# A nanobody interface with a BolA family regulator

Target, a BolA family transcriptional regulator from Fastidiosibacteraceae: MNTLEKEIIDKLEKAFSPSTLELIDETHKHQKHKQFQAGKSHFKLRIASEQLSSLSTLKAHQAIYTCLGELMQTQIHALSIQIDKS

Starting binder, a 124-residue nanobody: EVQLVESGGGVVQPGGSLRLSCAASGFTFSTSDMYWYRQAAGIERELIASIYSDGTTKYVDSVKGRFTISRDNSENTMYLQMNSLRAEDTGLYYCTAMAYDPDSPDTITFYSYWGQGTLVTVSS

The target site combined a helical surface, including His61, Tyr65, Met72 and Gln73, with a strand running from Ala78 to Asp84. The binder's third hypervariable loop, CDR3, paired with that strand through backbone hydrogen bonds, while its framework residues Tyr37, Leu47 and Trp114 met the helical surface around target Glu70, Gln73 and Thr74. Numbering is sequential along each chain and follows no antibody scheme.

All structures and outcomes here were predicted computationally, and none was tested by experiment. Each mutant was built on and compared with the reference, the best design up to that point.

## CDR3 along the target strand

Given Phe110Tyr/Tyr113Arg, the starting binder was predicted to bind far worse. Binder Phe110 had rested against target His61, Tyr65 and Ile81, and binder Tyr113 against target Gln35. The mutant could not be placed reliably on the target, leaving no new contacts to interpret. A hydroxyl may have been awkward to bury at position 110, but the two swaps could not be judged separately.

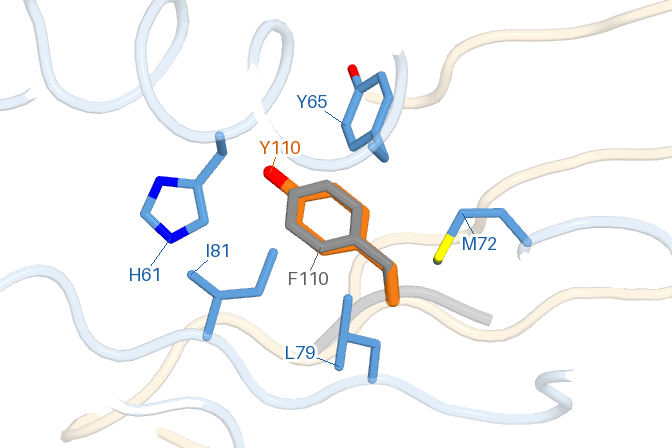
Phe110Tyr, with the old side chain in gray, the new one in orange, and target His61, Tyr65, Met72, Leu79 and Ile81 in blue. These views use one predicted model apiece and draw its polar contacts as dashes; the text counts only contacts that most of the models share.

Asp106Asn in CDR3 strengthened predicted binding, and this mutant became the reference. The aspartate had only grazed target Ile81 and Gln82. Asparagine hydrogen-bonded to target Asp84 and the backbone of Ile83, while its own backbone bonded to His61 and Ile83. Binder Thr107 also gained contact with target Gln82. Removing a negative charge near Asp84 plausibly let the loop settle and extend the strand pairing.

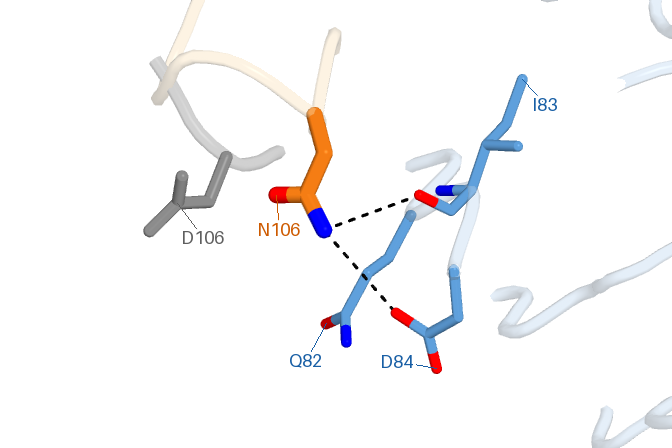
Asp106Asn beside target Gln82, Ile83 and Asp84.

With Ser112Gly, the binder ranked below the reference in predicted binding. The serine hydroxyl had hydrogen-bonded to the backbone of target Met72 and Ile76, and the residue had touched Gln73. Glycine kept only the main-chain bonds to target His77. Losing this small polar anchor probably explained the decline, perhaps along with glycine's greater flexibility.

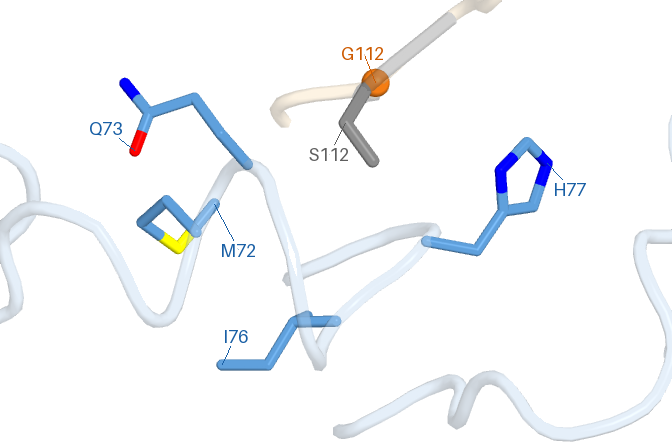
Ser112Gly with target Met72, Gln73, Ile76 and His77.

Put simply, Thr107Tyr was expected to make the binder stick less tightly. Threonine had lain against target Ile81 and Gln82; tyrosine also reached Lys44 and Ser80 and hydrogen-bonded to Gln82. However, binder Asn106 lost its main-chain bonds to target His61 and Ile83, and binder Leu47 lost contact with target Glu70. The large ring seemed to win its contacts by displacing more useful ones.

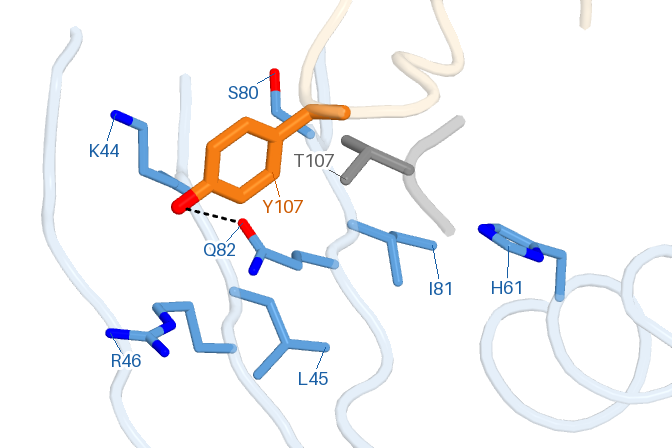
Thr107Tyr among target residues including Lys44, Ser80, Ile81 and Gln82.

## The base of CDR3 and target Met72 and Gln73

Once given Met98Ile, the binder was predicted to bind better, and the swap joined Asp106Asn in the reference. Methionine had contacted target Met72 and Gln73 in the previous reference, and isoleucine added Tyr65. Binder Tyr37 gained a hydrogen bond to target Glu70, although binder Tyr35, Asn106 and Ile108 lost bonds to target Gln73, Asp84 and His61, respectively. The stiffer, branched side chain may have fitted this largely nonpolar patch more snugly.

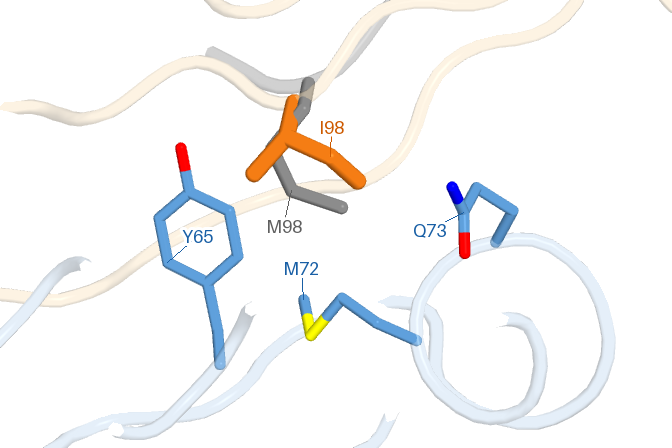
Met98Ile facing target Tyr65, Met72 and Gln73.

Ser112Asn, near the end of CDR3, left predicted binding about as it was and was not carried forward. Asparagine preserved serine's hydrogen bonds, added one to the backbone of target Gln73, and lay against Met72 and His77. Set beside the glycine mutant, this suggested that a polar group reaching the target backbone mattered, whereas further contacts brought no net benefit.

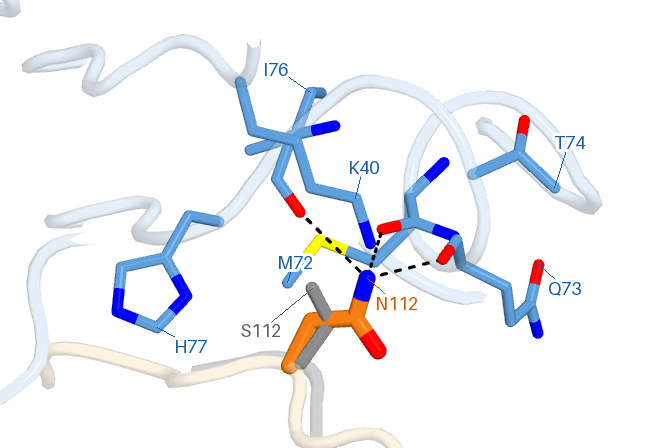
Ser112Asn with nearby target residues, including Met72, Gln73, Ile76 and His77.

With Ile98Leu, predicted binding fell below that of the reference. Leucine retained target Tyr65 and Met72 but lost Gln73, and binder Tyr100 and Ile108 both came away from target Leu58. Gains elsewhere, including a hydrogen bond from binder Asn106 to target Asp84, apparently did not compensate. Because leucine and isoleucine are isomers, the result pointed to shape more than to hydrophobicity.

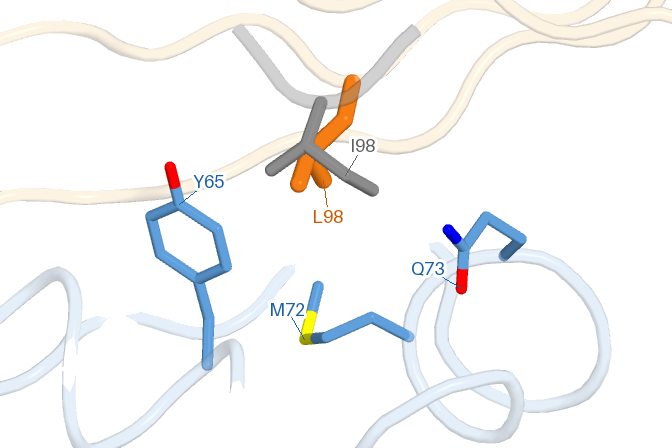
Ile98Leu beside target Tyr65, Met72 and Gln73.

## The paired strands

In short, Thr109Ser was predicted to leave the binder sticking much as before, so threonine stayed. Both residues touched target Ser80 and hydrogen-bonded to it. Serine keeps the hydroxyl and gives up a methyl group, which appeared to contribute little here.

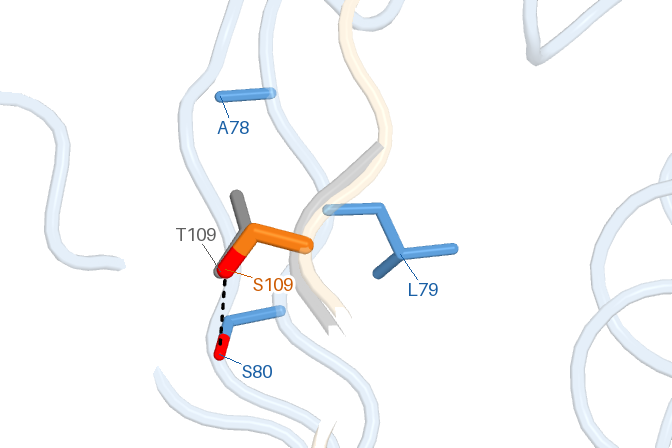
Thr109Ser opposite target Ala78, Leu79 and Ser80.

Given Asn106Trp/Ile108His, the binder was expected to bind far worse. Tryptophan lost the bonds from position 106 to target His61 and Ile83 and merely brushed Gln82. Histidine kept isoleucine's contact with target His61 and its backbone pairing with Ile81, but lost Leu58. Farther away, binder Tyr37 lost its hold on target Glu70 and Thr74. Excess bulk at 106, added polarity at 108, or both could have been responsible.

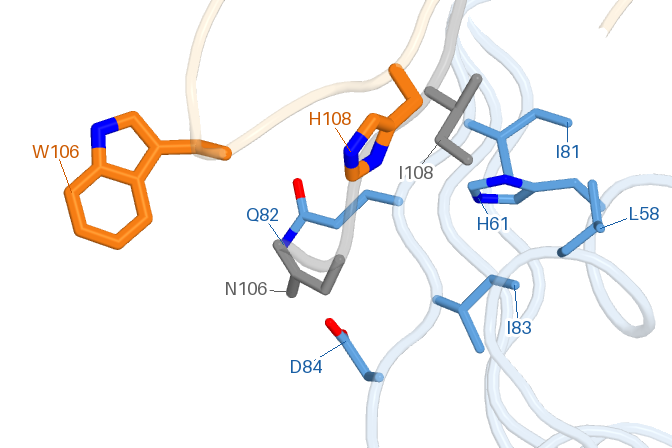
Asn106Trp/Ile108His with target Leu58, His61 and Ile81 through Asp84.

Asn106Thr in CDR3 left modelled binding essentially unchanged, and the reference kept asparagine. Threonine maintained the backbone pairing with target Ile83, though the bond to His61 disappeared and binder Ile108 lost contact with target Leu58. The earlier gain at 106 therefore probably reflected a small, uncharged residue more than anything unique to an amide.

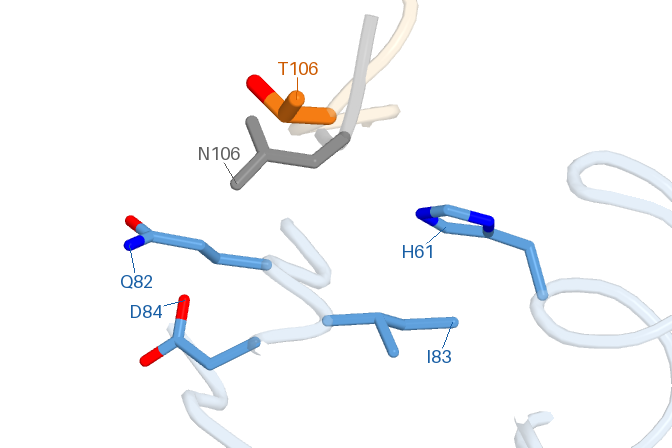
Asn106Thr near target His61, Gln82, Ile83 and Asp84.

With Tyr111Ala, the binder ranked far below the reference in predicted affinity. Both tyrosine and alanine touched target Ala78, so the contacts did not explain the drop. The ring may have covered more surface or supported the shape of the loop.

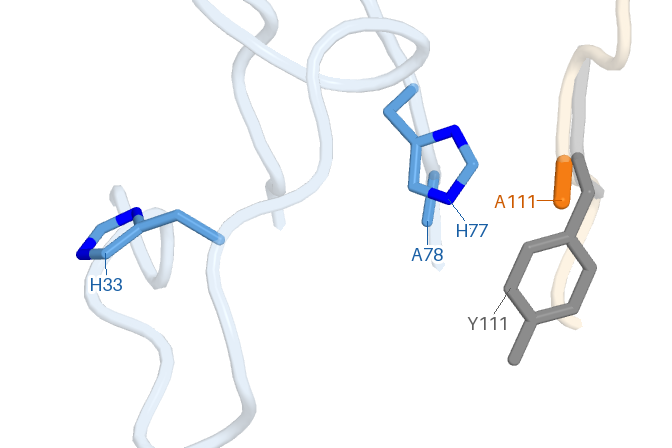
Tyr111Ala with target His33, His77 and Ala78.

## CDR2 and the first half of CDR3

Put plainly, Tyr52Lys/Asp101Glu was predicted to make the binder stick more tightly, and both swaps entered the reference. Neither position 52 in CDR2 nor position 101 in CDR3 made a lasting target contact, before or after. Binder Asn106 regained its hydrogen bond to target Asp84, and binder Thr107 its contact with target Ile81. An indirect effect on loop shape or overall charge was possible, but neither swap could be credited alone.

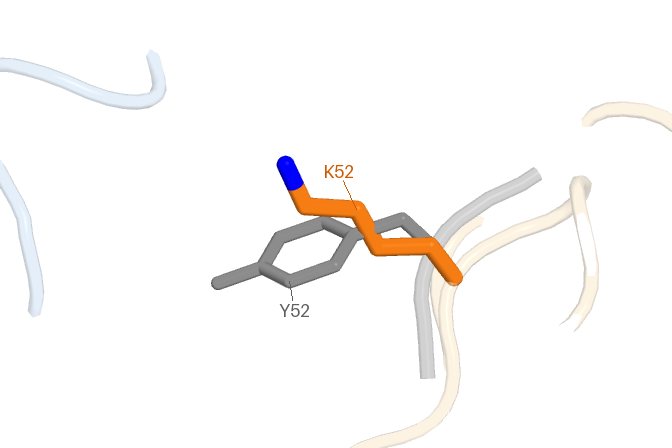
Tyr52Lys, with no target residue close enough to be drawn.

## The helical surface around target Tyr65

When given Phe110Glu, the binder was predicted to bind far worse. Phenylalanine had nestled among target His61, Gln62, Tyr65 and Ile81, bridging helix and strand. Glutamate kept only the Ile81 contact and the backbone bond to Leu79. Hydrogen bonds from binder Asp33 to target Tyr65 and from binder Tyr37 to target Glu70 also vanished. A carboxylate is costly to remove from water and probably could not fill the space left by the ring.

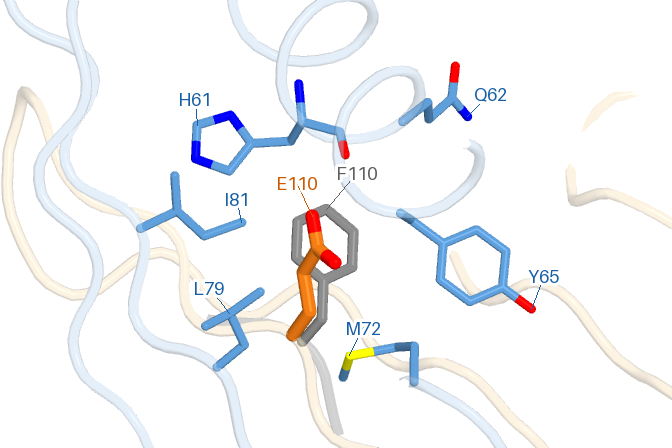
Phe110Glu among target His61, Gln62, Tyr65, Met72, Leu79 and Ile81.

Ile98Gln, at the base of CDR3, made little difference to predicted binding, and isoleucine was retained. Glutamine still lay against target Tyr65 and Met72 and now hydrogen-bonded to Gln73, while binder Tyr35 gained bonds to target Tyr65 and Gln73. These polar interactions may have offset the loss of hydrophobic character, so a branched, nonpolar residue was evidently not the only option at 98.

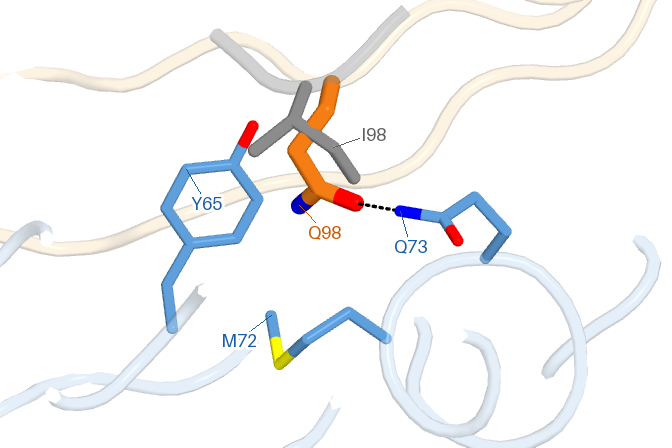
Ile98Gln facing target Tyr65, Met72 and Gln73.

With Tyr35Ser in CDR1, the binder ranked alongside the reference in predicted binding and did not replace it. Tyrosine had leaned on target Gln73, which serine scarcely reached. That contact seemed dispensable, perhaps because binder Tyr37, Ile98 and Trp114 also surrounded Gln73.

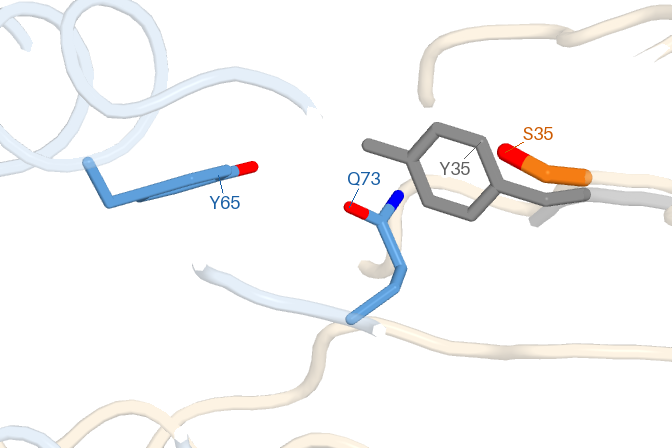
Tyr35Ser near target Tyr65 and Gln73.

## The two ends of the CDR3 strand

Simply put, Tyr111Asn was expected to loosen the binder's grip. Tyrosine had rested on target Ala78, whereas asparagine only skimmed His77 and Ala78. Neighboring binder Ser112 also exchanged a hydrogen bond to the backbone of target Ile76 for one to that of Gln73. The loss was smaller than with alanine, but both mutants suggested that position 111 benefited from a large ring.

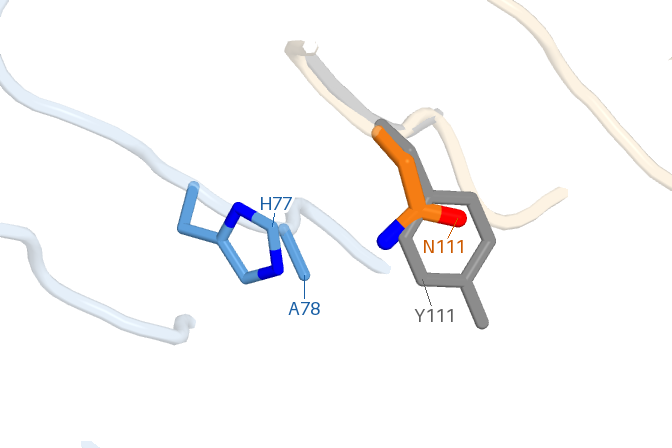
Tyr111Asn beside target His77 and Ala78.

Given Pro105Gly, the binder was predicted to bind about as well as before, and proline stayed. It had made only glancing contact with target Thr57, and glycine made none that persisted. Exchanging a rigid residue for a flexible one to so little effect suggested that the adjacent strand pairing did not depend on proline.

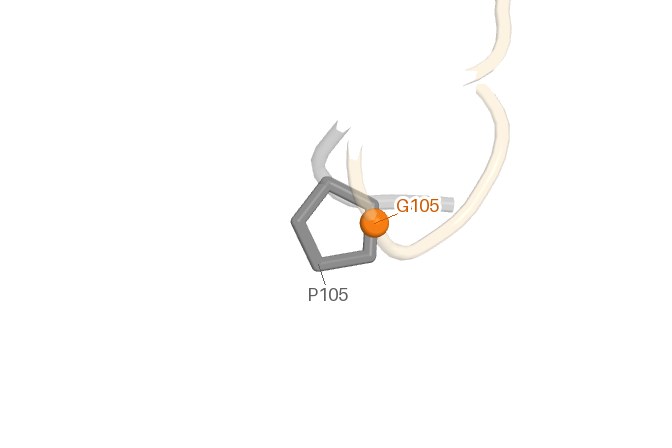
Pro105Gly, with no target residue near enough to be shown.

## The whole interface

The best design carried Tyr52Lys/Met98Ile/Asp101Glu/Asp106Asn. It ranked far above the starting binder in predicted binding, and its interface was modelled with confidence.

Final binder: EVQLVESGGGVVQPGGSLRLSCAASGFTFSTSDMYWYRQAAGIERELIASIKSDGTTKYVDSVKGRFTISRDNSENTMYLQMNSLRAEDTGLYYCTAIAYEPDSPNTITFYSYWGQGTLVTVSS

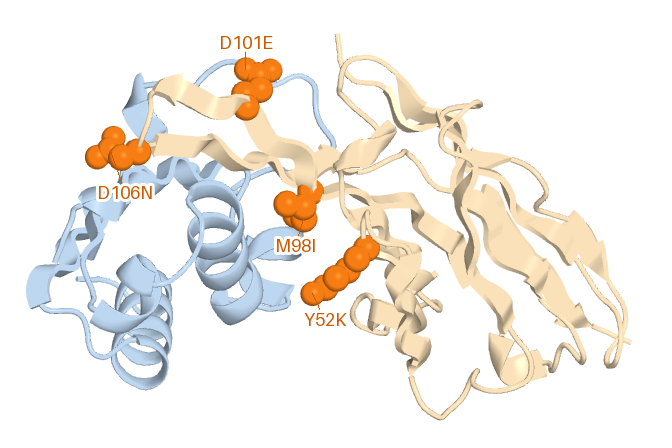
The final complex, with the target in pale blue, the binder in pale orange, and side chains that differ from the start as orange spheres.

The predictions favored a binder whose CDR3 paired its backbone with target His77, Leu79, Ile81 and Ile83, while its framework covered the surface around target Glu70 and Gln73. Along the binder strand, they favored phenylalanine at 110 between the target's helix and strand, tyrosine at 111, and serine or asparagine at 112 to bond with the target backbone. Binder position 106 suited a small, neutral, polar residue such as asparagine or threonine. At binder position 98, isoleucine and glutamine did best, each engaging target Tyr65, Met72 and Gln73 together.

Binder Ile108 lay against target Leu58 and His61 but was never changed alone, and binder Lys52 and Glu101 were supported only as a pair. Binder positions 35, 105 and 109 tolerated smaller residues. The predictions argued against negative charge at binder positions 106 and 110, a bulky ring at 107, leucine at 98, glycine at 112 and loss of the ring at 111, as well as the pairs Phe110Tyr/Tyr113Arg and Asn106Trp/Ile108His.